Researcher: The target is a bacterial plasmid stabilization protein: MYEILLERQAEKDLKRLPPVIFARIISHLKGLAENPKPVGCRKIVGAEYDWRIRVGDYRIIYELDDKLHTVKVWRIKHRREAYR

The starting antibody Fv is: VH: QVQLVESGGGSVQPGRSLRLSCEASGFNFDFSILHWVRQPPGKGLEWVSSILIFEALTAYADSVKGRFTISRDNARNSLYLQMNSLRLEDTAFYYCAKGLSDRLALYSGLAYWGQGTLVTVSS VL: QSVLTQPPSASGTPGQRVTISCSGSSSNIGRRFVYWYQQLPGTAPKLLIYRNSERPSGVPDRFSGSRSGTSASLAISGLRSEDEADYYCAAHDSSDPLRLVFGTGTKVTVL

Computed backbone of the complex, before any changes:
Amino acid sequence: MYEILLERQAEKDLKRLPPVIFARIISHLKGLAENPKPVGCRKIVGAEYDWRIRVGDYRIIYELDDKLHTVKVWRIKHRREAYR
Amino acid sequence: QVQLVESGGGSVQPGRSLRLSCEASGFNFDFSILHWVRQPPGKGLEWVSSILIFEALTAYADSVKGRFTISRDNARNSLYLQMNSLRLEDTAFYYCAKGLSDRLALYSGLAYWGQGTLVTVSS
Amino acid sequence: QSVLTQPPSASGTPGQRVTISCSGSSSNIGRRFVYWYQQLPGTAPKLLIYRNSERPSGVPDRFSGSRSGTSASLAISGLRSEDEADYYCAAHDSSDPLRLVFGTGTKVTVL
């Protein structure tokens, strides 16, 4: 069982989202609290602790701490921004 | 440093309306999940409603759904509870509350509470 | 609606250990962290235990919490007269982070 914590930049990312996308992102964050490694999750190449999941054209980038039972969300980015 | 101050309580007749306010300071109000919890005099705590940051995502206890509306005004650091069609069983102290983290946190419980405001519904 | 079940009262003499049970289900305690609140007479609740067993700063280590299955327990070791209060457990609903459920409350009396 996990708590979900959003870092400052992820909070700002959420604020920029259209309302319908915001609701979908919240729904997926609830899912991470149940299972922090859902089907389709990917470990980010070159990052030891960072993971991502896709939500439509967006990605949730998070760090998983199994000892503290915490999912720390770093970014919620549009896929085009993620190529930067 | 976190402060939550409720106001707007009072005595009203059944069927009437009342609006509670909670003024907040000492934390990042815009990114906090905020809650109303009530306690009838001499009785236990009952969760009433919660609201996510700047989105209309809300939840209500079944006993108040359709009658109460939670809202927030981030420009004024204020949380509200509009209570319509009040009943005798709505008599309680009403507290506003927030979790421990200064960040948006899901499933993190409650940590900071206001002093409460009394709502009395009587004929 | 959902409620966590606690004994209505518990008592002990100074120095004794008192325990308070909190019984829930797989839709709350079985899948979510448990929180405990102390409410002194005439005051607002105060966070006593979070994340099943963690103490916030300023809470003495004679307060301890645990969770097993769908139940939780608060223990007060070395009972003191200032511990006379109402105690409530709480947890989130397993499906909705905006929904919370409280225990029925336990009045602790120091004899």

How does it sit?

Modeller: All structures and binding effects here are computed estimates, untested by experiment. Numbering is sequential along each chain. Antibody residues carry HC or LC, for heavy or light chain, and unmarked residues are the target's.

CDR-H3 lies along a target strand, with HC L104 and HC L106 making backbone hydrogen bonds to L6 and I4. CDR-H2 gathers around F22 on a helix, and HC F31 rests against E11 and K15. LC R31 and LC R32 form salt bridges with E34, and LC R51 with E3.

Researcher: What happens with HC L104→K, HC A105→K, HC S108→W and LC R51→S?

Modeller: Predicted affinity is far lower. The complex cannot be modelled reliably, so the new contacts are unknown. The design puts lysines in the strand-pairing segment, adds bulk beside E3 and removes the arginine that pairs with E3. Any of these could contribute.

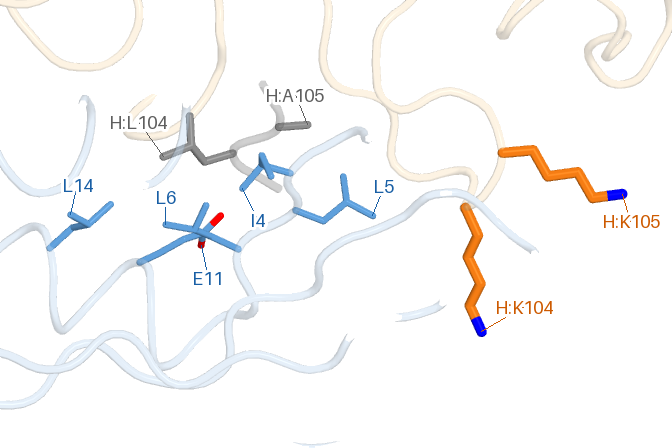
HC L104→K and HC A105→K laid onto the parent's pose near I4, L5, L6 and E11, with old side chains gray, new ones orange and target residues blue. Throughout, dashed lines are the polar contacts of just the one model drawn; the description keeps to bonds found in a majority of the models.

Researcher: And HC F54→A, HC E55→H, HC A105→R and LC R51→K?

Modeller: This design is predicted to bind more weakly. LC K51 keeps the arginine's bonds to E3 and the L68 backbone, and HC R105 adds a salt bridge to E3. However, HC A54 loses the ring's contact with F22, and HC H55, like the glutamate, finds no lasting partner. Lost hydrophobic contact is a plausible cause.

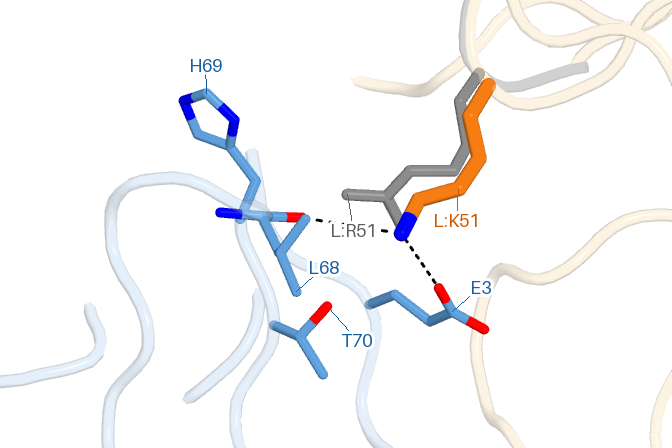
LC R51→K beside E3, L68, H69 and T70.

Researcher: What about HC E55→P alone?

Modeller: It is predicted to improve binding. The glutamate has no consistent target contact, whereas proline settles against F22, although HC L106 loses touch with L29. A nonpolar ring probably suits this aromatic neighbour better than a carboxylate. This becomes the parent sequence.

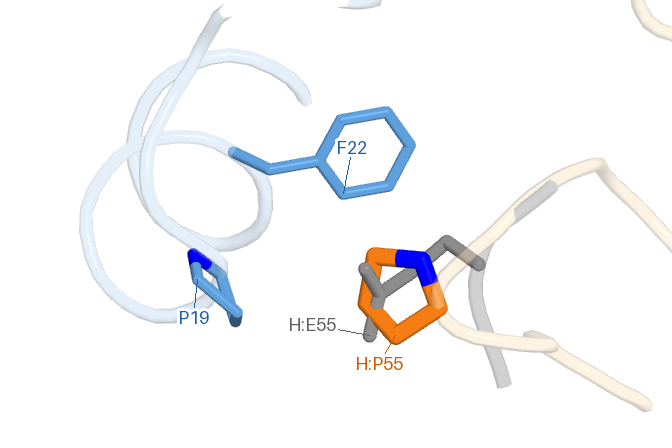
HC E55→P near P19 and F22.

Researcher: Suppose we add HC F31→W, HC F54→Q, HC Y107→F and LC R32→W.

Modeller: The modelled interaction gets weaker. HC W31 extends to L14, HC F107 adds K30, and LC W32 lies against M1, A33 and E34. But the LC R32 salt bridge to E34 goes, and HC Q54 gives up a faint contact with F22. The added contacts do not compensate for whatever is costly here.

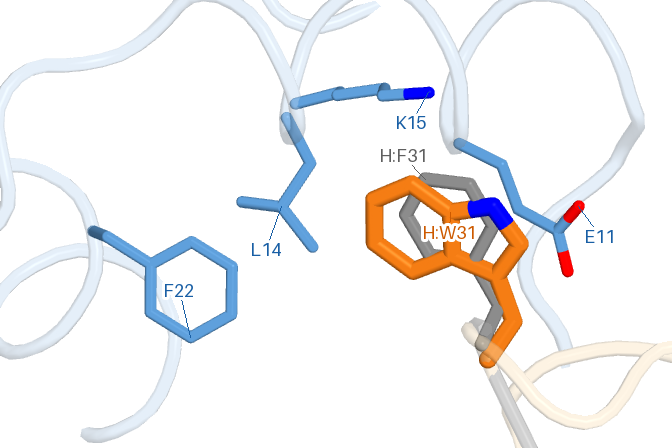
HC F31→W with E11, L14, K15 and F22.

Researcher: What does HC L104→R do by itself?

Modeller: It is predicted to impair binding severely, leaving no dependable placement for the antibody. In CDR-H3, the leucine nestles against L6 and E11 while its backbone hydrogen-bonds to both. Arginine might seem a natural partner for E11, but I infer that this site cannot accommodate a long, charged side chain.

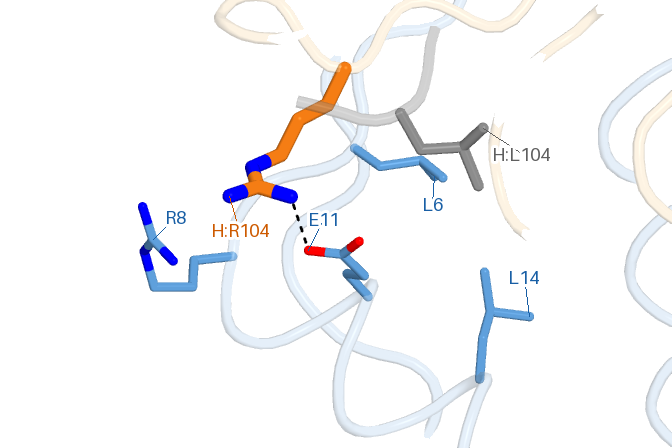
HC L104→R among L6, R8, E11 and L14.

Researcher: How about HC N28→T, HC P55→Y, HC D102→R and HC A105→G?

Modeller: Predicted affinity is much lower, and the binding geometry is uncertain. In the parent, HC N28 and HC D102 only graze E11, HC A105 brushes I4 and L5, and HC P55 meets F22. Glycine could loosen the strand pairing, or the charge reversal could disturb CDR-H3, but their effects cannot be separated.

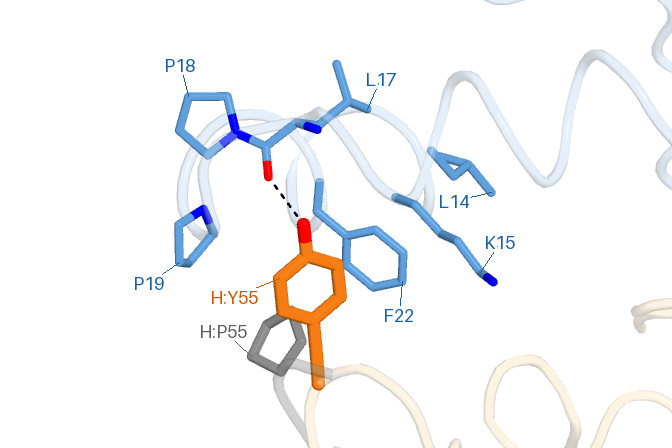
HC P55→Y near L14, K15, L17, P19 and F22.

Researcher: What if both CDR-H3 leucines become aromatic, with HC L104→Y and HC L106→F?

Modeller: The design is predicted to bind far more weakly, and no trustworthy arrangement emerges. These leucines hold their side chains against L6 and I4 while their backbones pair with the strand. Larger rings may prevent that close approach.

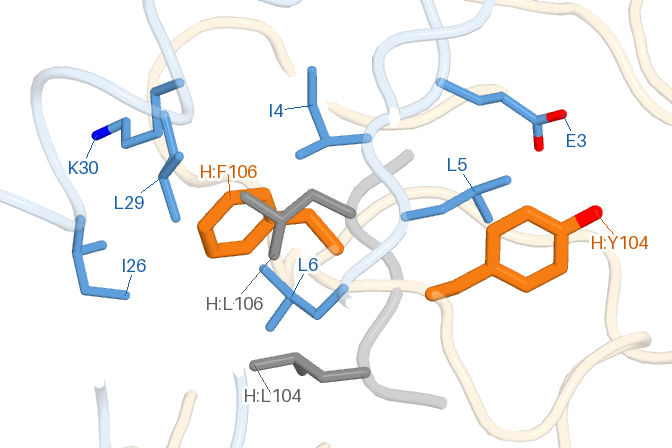
HC L104→Y and HC L106→F beside I4, L6, I26 and L29.

Researcher: And HC L104→Y with LC Y35→F?

Modeller: Again the modelled interaction gets much weaker, with the complex poorly defined. LC F35 lacks the hydroxyl that bonds to E3 in the parent, which could matter. Still, tyrosine in place of the leucine against L6 is common to this design and the previous one, making it the likelier suspect.

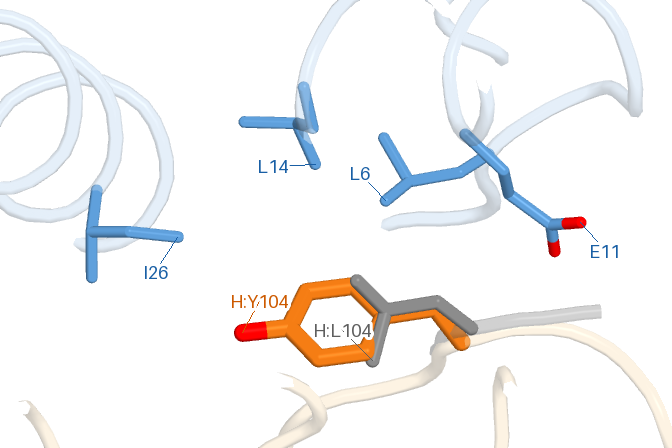
HC L104→Y among L6, E11, L14 and I26.

Researcher: What comes of restoring HC P55→E alongside LC R32→S?

Modeller: Predicted affinity is about the same. HC E55 loses the F22 contact, and LC S32, in CDR-L1, trades the E34 salt bridge for a light touch on M1. LC Y35 loses its bond to E3, while HC Y107 gains contact with M1. The contacts do not explain why these losses cost so little. The parent stays.

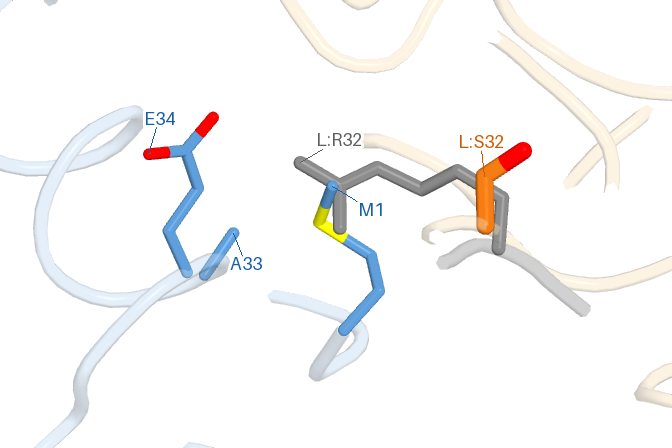
LC R32→S near M1, A33 and E34.

Researcher: What about HC P55→R with LC P97→F?

Modeller: This design is predicted to bind much more tightly. HC R55 keeps the F22 contact and hydrogen-bonds to the backbone of L14, K15 and L17. Carbonyls at the end of a helix are good partners for a positive side chain. In CDR-L3, LC F97 keeps proline's contact with K30 and also reaches hydrophobic I26. Either mutation could drive the gain, and both enter the parent sequence.

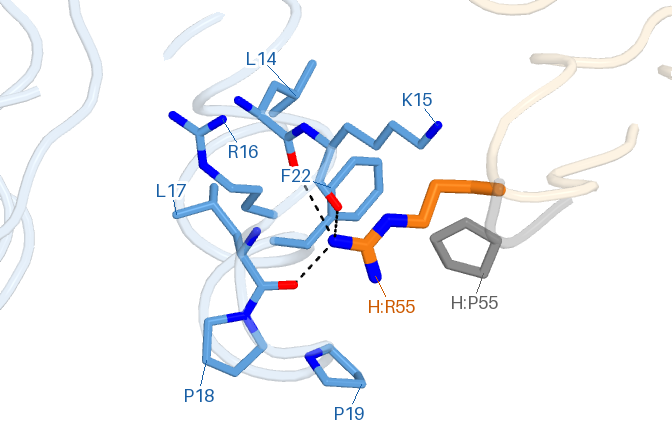
HC P55→R near L14, K15, L17 and F22, with the old binder laid onto the new pose.

Researcher: What does HC S108→I do on that background?

Modeller: It is predicted to impair binding. This CDR-H3 serine now hydrogen-bonds to E3, which isoleucine merely skims. LC R51 also loses a bond to T70, though HC R103 gains a salt bridge to E7. A small polar residue seems to suit the acidic E3 better than a branched hydrophobic one.

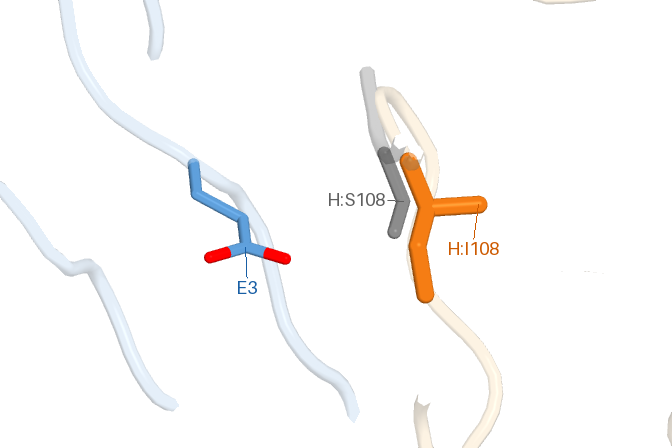
HC S108→I beside E3.

Researcher: HC R103 sits close to the like charge of R8. What about HC R103→W?

Modeller: Predicted affinity is sharply lower. The arginine lies along L5, E7 and R8, whereas tryptophan keeps only E7. The bonds from HC S108 to E3 and LC R51 to T70 also disappear. With acidic E7 and E11 nearby, a flexible positive side chain probably gains more than it loses to repulsion from R8.

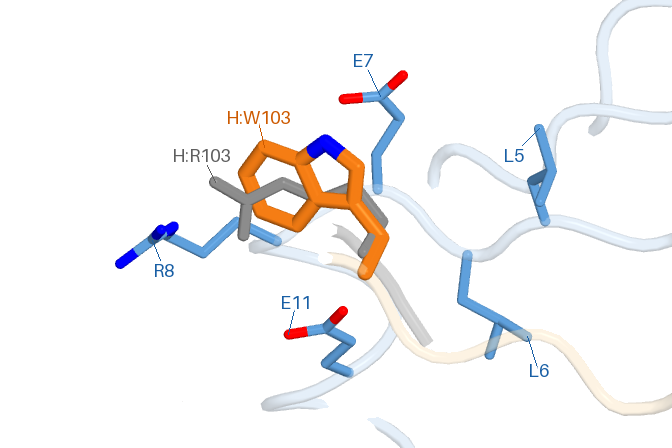
HC R103→W with L5, E7, R8 and E11.

Researcher: And HC F31→I, HC R55→K, LC R32→S and LC F33→V?

Modeller: Together they are predicted to improve binding. HC I31 keeps E11 and K15 but drops K12. HC K55 keeps F22 without arginine's backbone hydrogen bonds. LC S32 gives up the E34 salt bridge, and LC V33 retains M1 while releasing Y2, E3 and H69.

Elsewhere, HC R103 moves against E11, and LC R51 against E3 and T70. Smaller side chains may let the interface settle, but the contacts do not clearly explain the gain. All these mutations carry into the parent sequence.

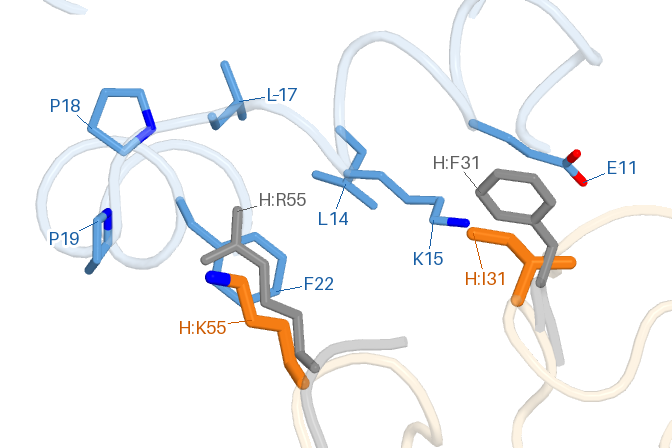
HC R55→K and HC F31→I near E11, L14, K15 and F22.

Researcher: What happens with HC I31→F and HC L104→F?

Modeller: The modelled interaction gets far weaker. HC F31 touches E11 and K15, as isoleucine does. HC F104 keeps the backbone bonds and the L6 contact, but its ring meets L14 and I26 instead of E11. Meanwhile HC Y107 loses K30, and LC S95 loses its bond to E34. Given the other replacements of HC L104, I suspect the ring fits poorly, though the reversion could contribute.

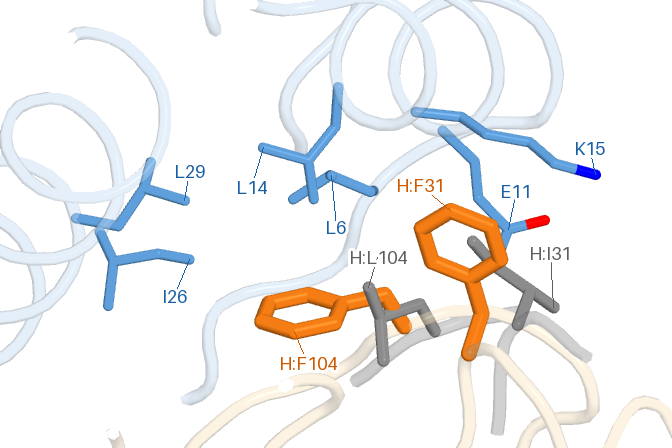
HC L104→F and HC I31→F with L6, E11, L14, K15 and I26.

Researcher: How about HC A105→L, HC S108→R, LC S32→A and LC D96→N?

Modeller: This design is predicted to bind much more weakly, with no credible docking to inspect. The original residues make only glancing contacts: HC A105 with E3, I4 and L5, HC S108 with E3, LC S32 with M1, and LC D96 with K30. Enlarging the CDR-H3 residues may crowd the strand, so light contact need not mean spare room.

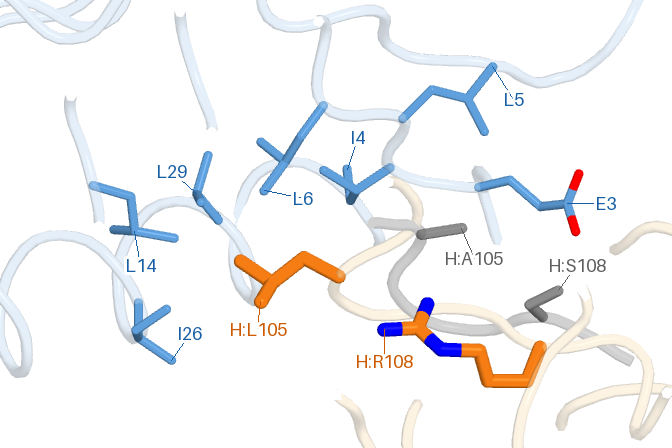
HC A105→L and HC S108→R beside E3, I4, L5 and L6.

Researcher: And HC L52→F, HC F54→L, LC S32→G and LC V33→I?

Modeller: Predicted affinity is essentially unchanged, and the parent stays. HC F52 meets F22 more fully, and HC L54 preserves phenylalanine's contacts with L14, K15 and F22. LC G32 still only brushes M1, while LC I33 adds Y2. LC R31 gains a backbone bond to M1, but HC D30 loses its salt bridge to K15, and HC Y107 its K30 contact. Gains and losses may cancel.

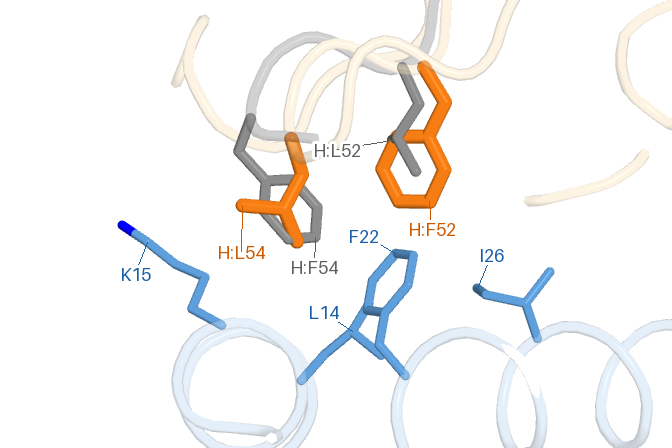
HC F54→L and HC L52→F around L14, K15, F22 and I26.

Researcher: Which design comes out best overall?

Modeller: The one carrying HC F31→I, HC E55→K, LC R32→S, LC F33→V and LC P97→F relative to the start. Its predicted affinity is far higher, and its interface is modelled with confidence.

Its sequence is: VH: QVQLVESGGGSVQPGRSLRLSCEASGFNFDISILHWVRQPPGKGLEWVSSILIFKALTAYADSVKGRFTISRDNARNSLYLQMNSLRLEDTAFYYCAKGLSDRLALYSGLAYWGQGTLVTVSS VL: QSVLTQPPSASGTPGQRVTISCSGSSSNIGRSVVYWYQQLPGTAPKLLIYRNSERPSGVPDRFSGSRSGTSASLAISGLRSEDEADYYCAAHDSSDFLRLVFGTGTKVTVL

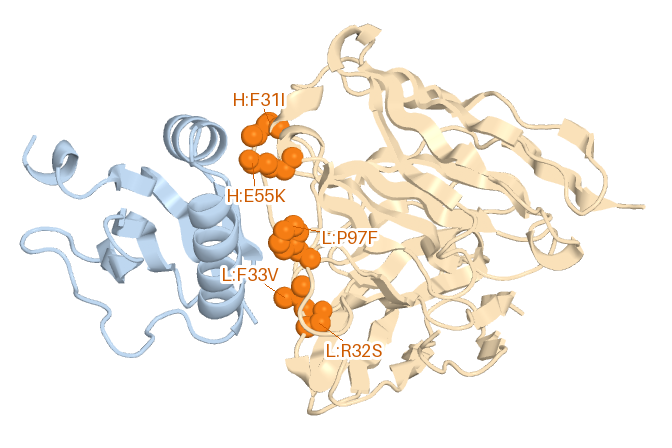
The whole final complex, with the target pale blue, the binder pale orange and side chains that differ from the start as orange spheres.

Researcher: What does this target want from a binder?

Modeller: The predictions favor CDR-H3 pairing with the strand at I4 and L6 through HC L106 and HC L104, with arginine at HC 103 beside E11 and small residues at HC 105 and HC 108.

Around F22, they favor a hydrophobic side chain at HC 54 and arginine or lysine at HC 55. LC F97 covers I26 and K30, while LC R51 and LC R31 pair with E3 and E34. Smaller residues at HC 31, LC 32 and LC 33 are favored as part of a combination.

The clearest things to avoid are arginine at HC 104, tryptophan at HC 103 and isoleucine at HC 108, each predicted to weaken binding on its own. Lysine and aromatic rings at HC 104 also look unfavorable, though they appear only alongside other mutations.